A binder for this site on the DUF2513 domain-containing protein from Enterobacterales had to accommodate two kinds of chemistry at once. Acidic side chains on helices lay near lysines and an arginine, while neighbouring strands and loops exposed phenylalanine, isoleucine and leucine. The problem was to cover the nonpolar surface without leaving charged groups buried and unpaired. All structures and effects described here were computed, and none rests on a binding measurement.

The target sequence was: MKPDYDIIRKLLGVFLESKRTFITIDDIIKGTDSGIIDEDFLFHFLLIVENGLISNKNLTCNSPEDVGLTFGLNGNIIKFQVPVRLTQSGIDFANALNQKPVLEKVKKELAEAPFTFVKAAAAKIFSKILSDKLGID

The starting antibody Fv was: VH: EVQLVESGGGLVQPGGSLRLSCAASGFTFSSYFMHWVRQATGKGLEWVSGILNSGYRFYPDSVKGRFTISRENAKNSLYLQMNSLRAGDTAVYYCARRRQGYDIDYYGFDVWGQGTTVTVSS VL: DIQMTQSPSTLSASVGDRVTITCRASQSVDDYLAWYQQKPGKAPKLLIYKADTLESGVPSRFSGSGSGTEFTLTISSLQPDDFATYYCKQSYMGDTFGQGTKVEIK

Predicted complex (target, then binder):
């Protein structure tokens, strides 16, 4: 399974649409099309966790358990409520992907690129858009 | 059949330490999230700590840094190490099991022990 | 930091009465709300979880309703066994109990 930046944008977008500093994994799940933890959610949520885009209220995310996801002894998914926030890098990436030109370019030209590269490229594309609008170099 | 039995309560001076134990029986202990809940005399219930089956731990700010929850799955035992005790920690301490499921926070604490009393007195 | 406020703090009632206990959260807890019964000298007993779902073995005279910030526990016809203290608990973020409602014999 490969990163789907429409899914990543939607998951991170739940935080941007919230008026609260903290939401829960349940809020993130409810913001998806399926409203459940399916394979698409699990893959992308773990990618978000691994890349430090979200954290708990203690500013930590060293495992999915820090943000409300664990596995039972049979490998079954278990969710639980933890206060979750976007990190600074999570906010920056979410805002960049929320720009239609950024998202389209990422999907068309960077689909095979490493995730770390996509984050940096998205930020640069967004910075250029802002610079053009503000008339600064 | 399904039982939780607490022990280790007693009288302790402020600044002192106690270790509470909870013996579980009648269910697969290693599959369940476990909690400590306390109740001061004539007062309400207060959640004190939780531990996942993986050993991942939770604390409210009121006890963080002073209390340590732990478990020994092979012995069906839950523990609470309480350090730097204060008068405000005086309470009955209950061991509680959280029912398992997909969304564990919906299910609440379905099995409780009878409690063990901790008194912190100068 | 979600606070749970119960009302009333104490309630006097007779066997057969319909009893209603209210729990209010300081912010939305969706349906992550449970009710517990506690008798003197005993551990609490889970009655209702997910705001409205009866725990196995709990009499059908107990019911729960509500979502968000306002929740109600109802006992349709109070029985002698129901004189106890009742607690709500949110589990949306952490676990926070209300202060309790004592149901006493009139």
């Amino acid at each position: 399974m490969k990163p789907d930046y429409d899914i990543i944008r939607k998951l991170l977008g739940v935080f941007l649409e919230s008026k609260r500093t903290f939401i829960t994994i349940d809020d993130i799940i409810k913001g998806t099309d399926s409203g459940i933890i399916d394979e698409d959610f699990l893959f992308h949520f773990l990618l978000i966790v691994e890349n430090g885009l979200i954290s708990n209220k203690n500013l930590t995310c060293n495992s999915p358990e820090d943000v409300g996801l664990t596995f039972g002894l049979n490998g079954n998914i278990i969710k639980f409520q933890v206060p979750v926030r976007l990190t600074q890098s999570g906010i920056d990436f979410a805002n960049a992907l929320n720009q239609k030109p950024v998202l389209e370019k990422v999907k068309k030209e960077l689909a095979e690129a490493p995730f770390t590269f996509v984050k940096a490229a998205a930020a640069k594309i967004f910075s250029k858009i802002l610079s053009d609008k503000l008339g600064i170099d | 059949e399904v039982q939780l039995v607490e022990s280790g309560g007693g009288l302790v001076q402020p600044g002192g330490s106690l270790r509470l134990s909870c013996a579980a029986s009648g269910f697969t202990f290693s599959s369940y999230f476990m909690h400590w809940v306390r109740q001061a005399t004539g007062k309400g219930l207060e959640w004190v700590s939780g531990i996942l089956n993986s050993g991942y731990r939770f604390y409210p700010d009121s006890v963080k840094g002073r209390f340590t929850i732990s478990r020994e799955n092979a012995k069906n035992s839950l523990y609470l190490q309480m350090n730097s005790l204060r008068a405000g920690d005086t309470a009955v301490y209950y061991c509680a099991r959280r029912r398992q499921g997909y969304d564990i926070d919906y299910y609440g604490f379905d099995v409780w022990g009878q409690g063990t009393t901790v008194t912190v007195s100068s | 930091d979600i606070q749970m406020t119960q009302s009333p703090s104490t309630l006097s009632a007779s066997v057969g009465d319909r009893v209603t206990i209210t729990c209010r959260a300081s912010q939305s807890v969706d349906d992550y709300l449970a009710w517990y019964q506690q008798k003197p000298g005993k551990a609490p007993k889970l009655l209702i979880y997910k705001a409205d779902t009866l725990e196995s073995g709990v009499p059908s005279r107990f019911s729960g309703s509500g979502s968000g910030t306002e929740f109600t526990l109802t006992i349709s016809s109070l029985q002698p066994d129901d004189f106890a203290t009742y607690y709500c608990k949110q589990s949306y973020m952490g676990d926070t109990f209300g202060q309790g409602t004592k149901v006493e014999i009139k």

Residues were numbered sequentially along each chain, without an antibody numbering scheme. Each step mutated the parent sequence, meaning the best design up to that point, and was compared with it.

The first step combined heavy-chain F33R/Y102F with light-chain S91T, and the modelled interface deteriorated sharply. In CDR-H1, F33 had rested against target I78, whereas the arginine only grazed target F80. In CDR-H3, Y102 had lain against target I37, I77 and K79 and shared a backbone hydrogen bond with K79; the phenylalanine retained only I77. T91 lost the serine's faint contact with target Q81. A charge beside nonpolar residues and a loosened CDR-H3 were both plausible causes, and the parent sequence was kept.

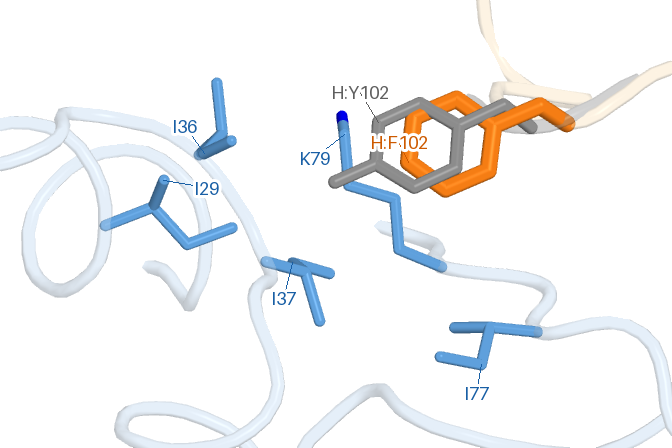
Heavy-chain Y102F near target I37, I77 and K79, with the old side chain gray, the new one orange and target residues blue, as in all close-ups. Here and below, any dashes link polar atoms that lie close in one sampled model; a bond that most other predictions lack is treated as absent in the text.

Heavy-chain F58L/I104V with light-chain G94D came next and ranked higher. L58 in CDR-H2 gave up the phenylalanine's contact with target F80, which heavy-chain F33 now reached. V104 preserved a backbone hydrogen bond to target K79 and nestled against both I78 and F80. D94 in CDR-L3 approached target K57, and heavy-chain framework residue D61 formed a salt bridge with that lysine. Repacking and better charge pairing may both have contributed, and all three mutations entered the parent sequence.

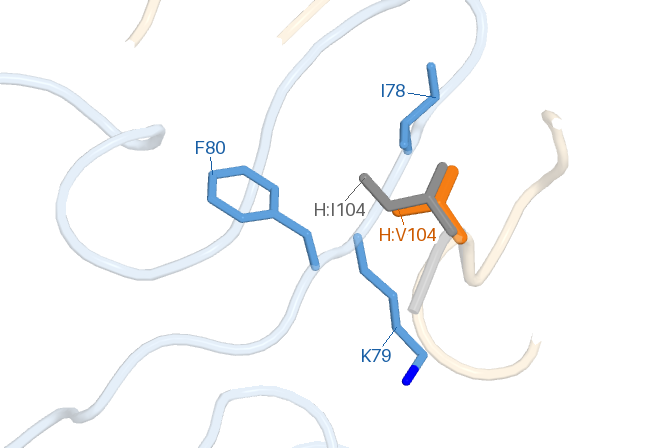
Heavy-chain I104V beside target I78, K79 and F80.

The third step, heavy-chain L52F with light-chain D30Y/S91Y, was predicted to destabilize the complex severely. No reliable binding pose emerged, so only the old contacts could be read. L52 had fitted against target E65, T70 and F80, S91 had skirted Q81, and D30 in CDR-L1 had paired with target K30 despite the nearby acids D26 and D27. Three added aromatic rings may have crowded the interface, and none was retained.

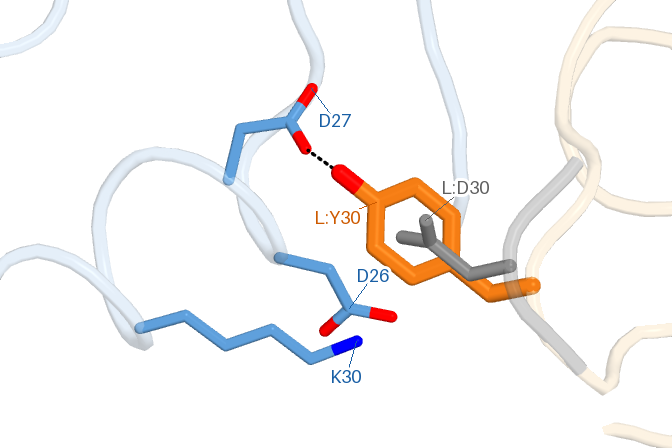
Light-chain D30Y with target D26, D27 and K30.

Heavy-chain S30T/S54F with light-chain Y92D underperformed by a wide margin in silico. This variant also could not be placed with confidence. S30 had been peripheral, but S54 had donated a hydrogen bond to target E65, which a phenylalanine side chain cannot do. Y92 had covered target T24 and D27, hydrogen-bonding to D27 and, through its backbone, to Q81. An aspartate there would remove the ring and probably repel D27. The parent sequence stood.

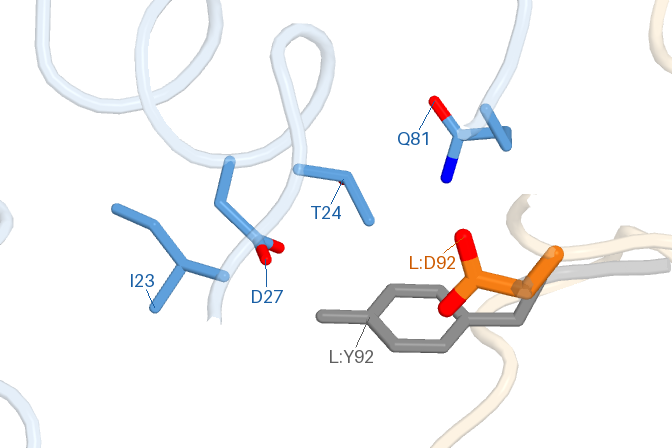
Light-chain Y92D, laid onto the earlier design's pose, near target T24, D27 and Q81.

In the fifth step, heavy-chain N53D/L58F and light-chain D94A were predicted to diminish binding greatly. F58 regained target F80, but heavy-chain F33 lost it. A94 made no lasting contact, and the salt bridge from heavy-chain D61 to target K57 disappeared. D53 brought a charge to the edge of target G72, L73 and I78, where no side chain could compensate it. Either this charge or the undoing of earlier gains could have been responsible, and the set was discarded.

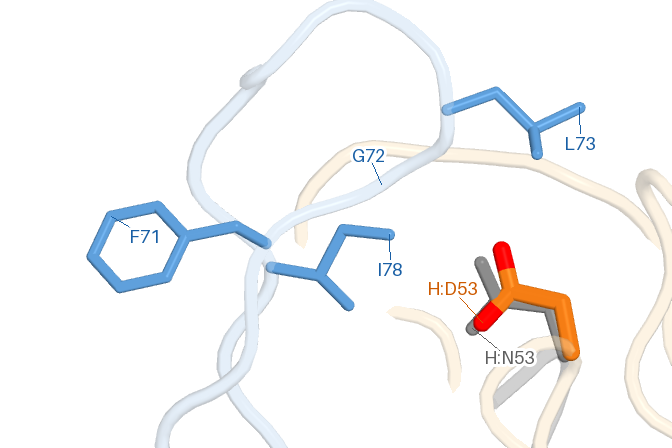
Heavy-chain N53D beside target F71, G72, L73 and I78.

With heavy-chain S31A/Y56F/D103G, the design ranked far lower. A31, like the serine, merely brushed target L73. F56 stayed against target E65 and D66 and added F80, but lacked the hydroxyl that had bonded to D66. G103 forfeited a salt bridge to target K79, and neighbouring heavy-chain Y102 lost its hydrogen bonds to the backbones of target I37 and K79. The extra nonpolar contact apparently could not offset these polar losses, so the parent sequence was unchanged.

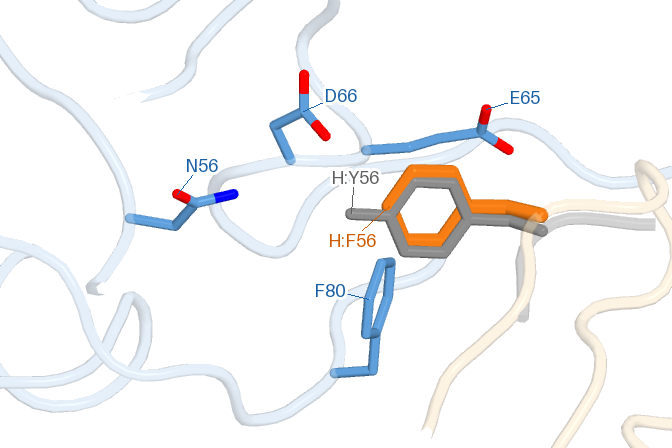
Heavy-chain Y56F near target E65, D66 and F80.

The seventh step paired heavy-chain G101R with light-chain Y32N/D94N, and the modelled interface deteriorated drastically. No dependable pose was found. Y32 in CDR-L1 had lain across target D26 and Q81 and hydrogen-bonded to D26 and K79, a reach that asparagine was unlikely to match. R101 added a bulky charge where glycine had passed close to target I78, and N94 removed an acid near K57. Their effects could not be separated, and all were dropped.

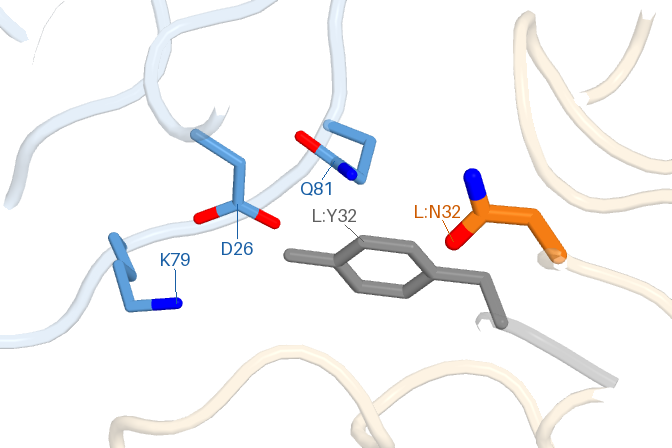
Light-chain Y32N with target D26, K79 and Q81.

Heavy-chain S54Y/Y102V with light-chain Q27L underperformed the parent sequence in silico. Y54 exchanged the hydrogen bond to target E65 for one to the backbone of G72 and settled against L73. V102 lost the tyrosine's hold on target I37 and K79, and L27 left R20. Heavy-chain D105 gained a salt bridge to target K79 and light-chain S28 a backbone hydrogen bond to R20, which may have limited the damage, but the mutations were not kept.

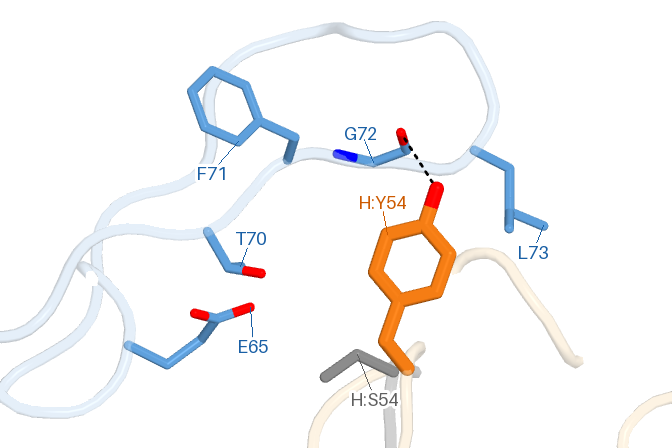
Heavy-chain S54Y near target E65, G72 and L73.

The ninth step, heavy-chain N53M/S54T/R98V, was predicted to boost binding. T54 kept the hydrogen bond to target E65 and added close contact with it, consistent with a hydroxyl preserved and a methyl group gained. M53 lightly touched target F71 and I78, a nonpolar setting suited to methionine. Position 98 in CDR-H3 had no persistent target contact as either residue, so any effect was probably indirect. Although heavy-chain V104 lost target F80, this variant became the parent sequence.

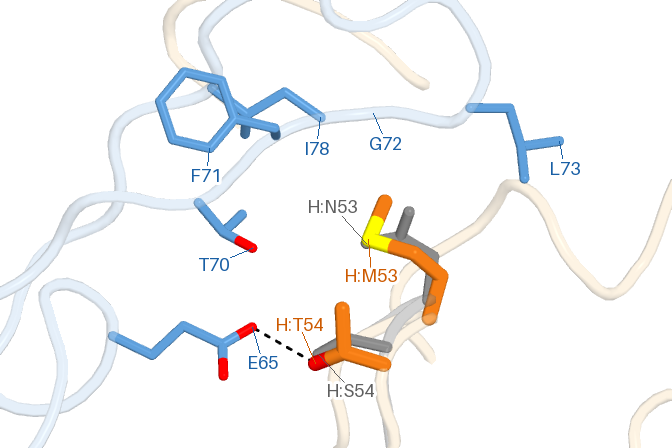
Heavy-chain S54T and N53M near target E65, F71, L73 and I78.

Heavy-chain S30W/D103E with light-chain D94W then ranked much lower. Both tryptophans found surface to cover, W30 on target L73 and W94 on K57 and P83. However, D94 had by now formed its own salt bridge to K57, which was lost, and E103 failed to maintain the aspartate's bridge to target K79 despite its identical charge. Added bulk seemed a poor exchange for two ion pairs, and the parent sequence was retained.

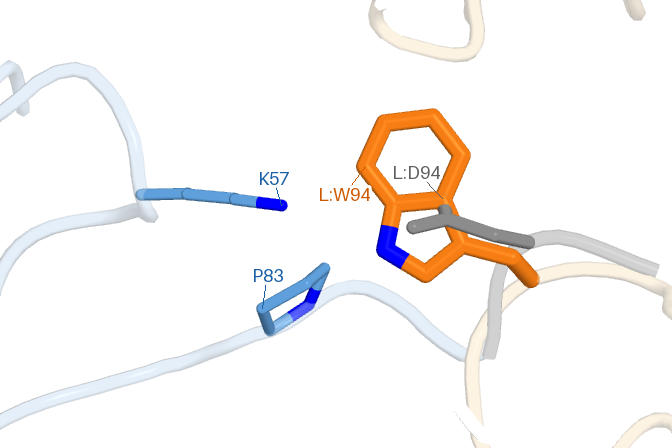
Light-chain D94W against target K57 and P83.

In the eleventh step, heavy-chain G101A and light-chain D30E/D94L were predicted to destabilize the complex. A101 lost a faint contact with target I78. E30 kept the salt bridge to target K30 and moved clear of D26, though not of D27. L94 traded the bridge to target K57 for a backbone hydrogen bond with Q81. Light-chain D1 paired with K57 instead, perhaps cushioning the loss, but the set was not carried forward.

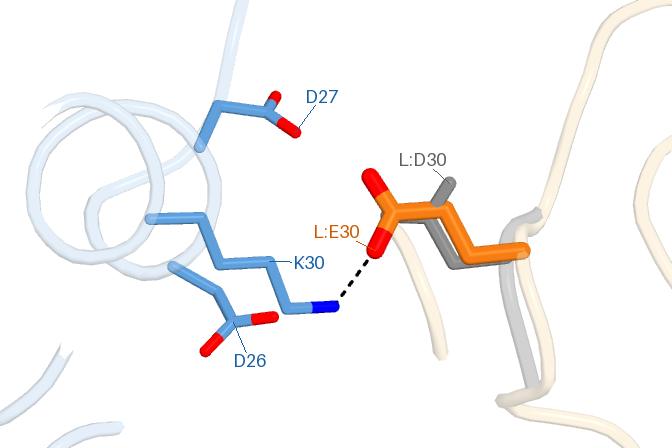
Light-chain D30E among target D26, D27 and K30.

Heavy-chain G101D with light-chain Y32T/Y92N was predicted to diminish binding substantially. Neither D101 nor T32 held a target contact. N92 only skimmed target T24, Q81 and V82, whereas the tyrosine had hydrogen-bonded to R20, D27 and Q81. The bond from heavy-chain V104 to target K79 and the bridge from light-chain D94 to K57 also vanished. Small polar residues appeared unable to replace the two tyrosines, and the parent sequence stayed.

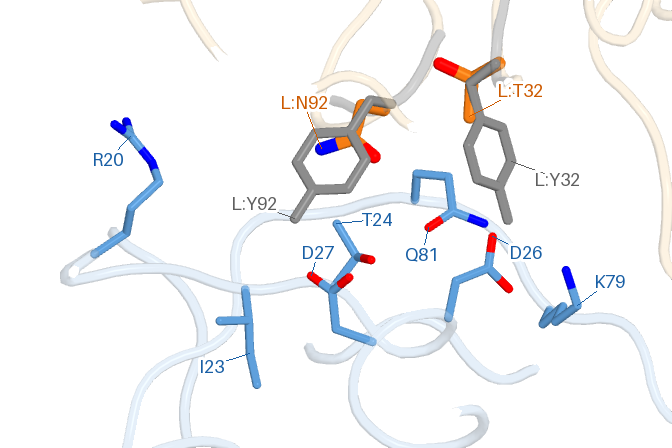
Light-chain Y92N and Y32T near target R20, T24, D26, D27, K79 and Q81.

The thirteenth step, heavy-chain S31D/Y107N/G108S, outperformed the parent sequence in silico. None of the new residues made a sustained target contact, so direct interactions did not explain the gain. Elsewhere in the heavy chain, Y56 reached target F80 and D105 moved against K79, close to D26, while F33, L52 and Y102 lost contacts with target T70, E65 and I37, respectively. The mutations at 107 and 108 may have reshaped CDR-H3. All three were adopted.

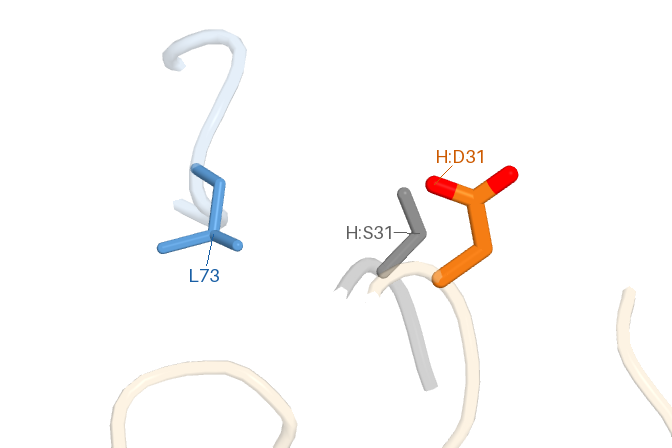
Heavy-chain S31D near target L73.

With light-chain D30Y/S91G/D94R, the modelled interface deteriorated markedly. Y30 relieved the like-charge contact with target D26 and D27, hydrogen-bonded to D27 and leaned on K30, which looked favorable locally. G91 remained marginal to target Q81, but adjacent Y92 lost its backbone hydrogen bond to that residue. R94 lost the salt bridge to target K57, which would be expected to repel it. The CDR-L3 changes were the likelier cause, and the parent sequence was kept.

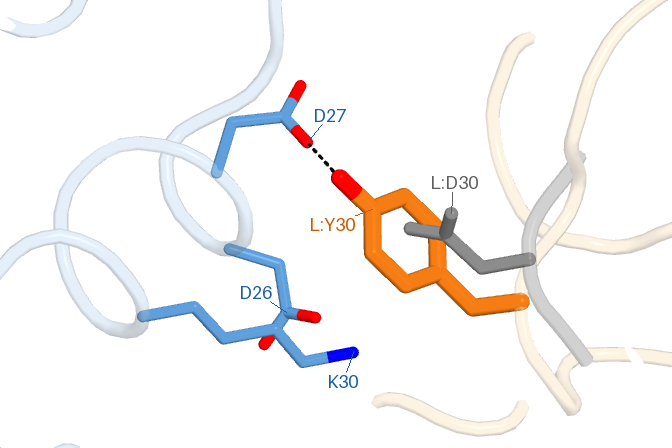
Light-chain D30Y beside target D26, D27 and K30.

The best design overall was therefore that of the thirteenth step, carrying heavy-chain S31D/N53M/S54T/F58L/R98V/I104V/Y107N/G108S and light-chain G94D. It ranked far higher than the start, and its interface was predicted with confidence.

Its sequence was: VH: EVQLVESGGGLVQPGGSLRLSCAASGFTFSDYFMHWVRQATGKGLEWVSGILMTGYRLYPDSVKGRFTISRENAKNSLYLQMNSLRAGDTAVYYCARVRQGYDVDYNSFDVWGQGTTVTVSS VL: DIQMTQSPSTLSASVGDRVTITCRASQSVDDYLAWYQQKPGKAPKLLIYKADTLESGVPSRFSGSGSGTEFTLTISSLQPDDFATYYCKQSYMDDTFGQGTKVEIK

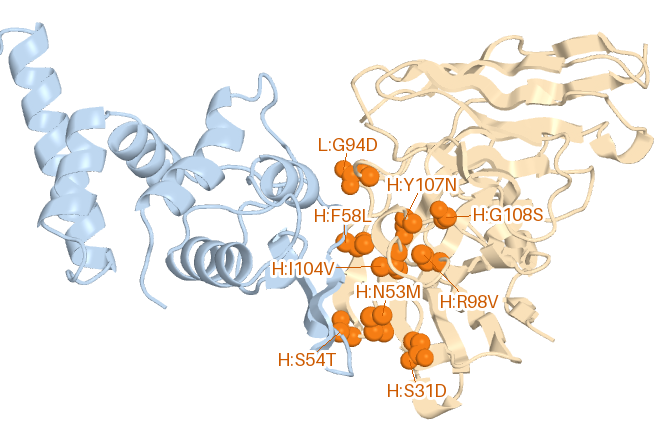
The whole final complex, with the target pale blue, the binder pale orange and side chains that differ from the start shown as orange spheres.

Because mutations were always made in groups, the preferences at single positions remained inferences. The predictions favored nonpolar side chains over the target's hydrophobic surface: heavy-chain L52 on T70 and F80, heavy-chain M53 on L73 and I78, and light-chain M93 on F22, I23 and P83. They favored hydroxyl groups at the target's acids, with heavy-chain T54 at E65, heavy-chain Y56 at D66, and light-chain Y32 and Y92 at D26 and D27, the latter two also engaging Q81. Target lysines were best met by aspartates, namely heavy-chain D61 and light-chain D94 at K57 and heavy-chain D105 at K79. Light-chain Q27 and heavy-chain K64 added hydrogen bonds to target R20 and N58.

The predictions disfavored sets that shrank the light-chain tyrosines, removed the hydroxyls facing target E65 and D66, or placed charges beside target I78. Replacements of heavy-chain Y102 or D103 also appeared only in lower-ranked designs, although neither was among the principal final contacts. Most consistently, every variant that gave up light-chain D94 ranked lower, so the predictions favored keeping an acid opposite target K57 over covering it with added bulk.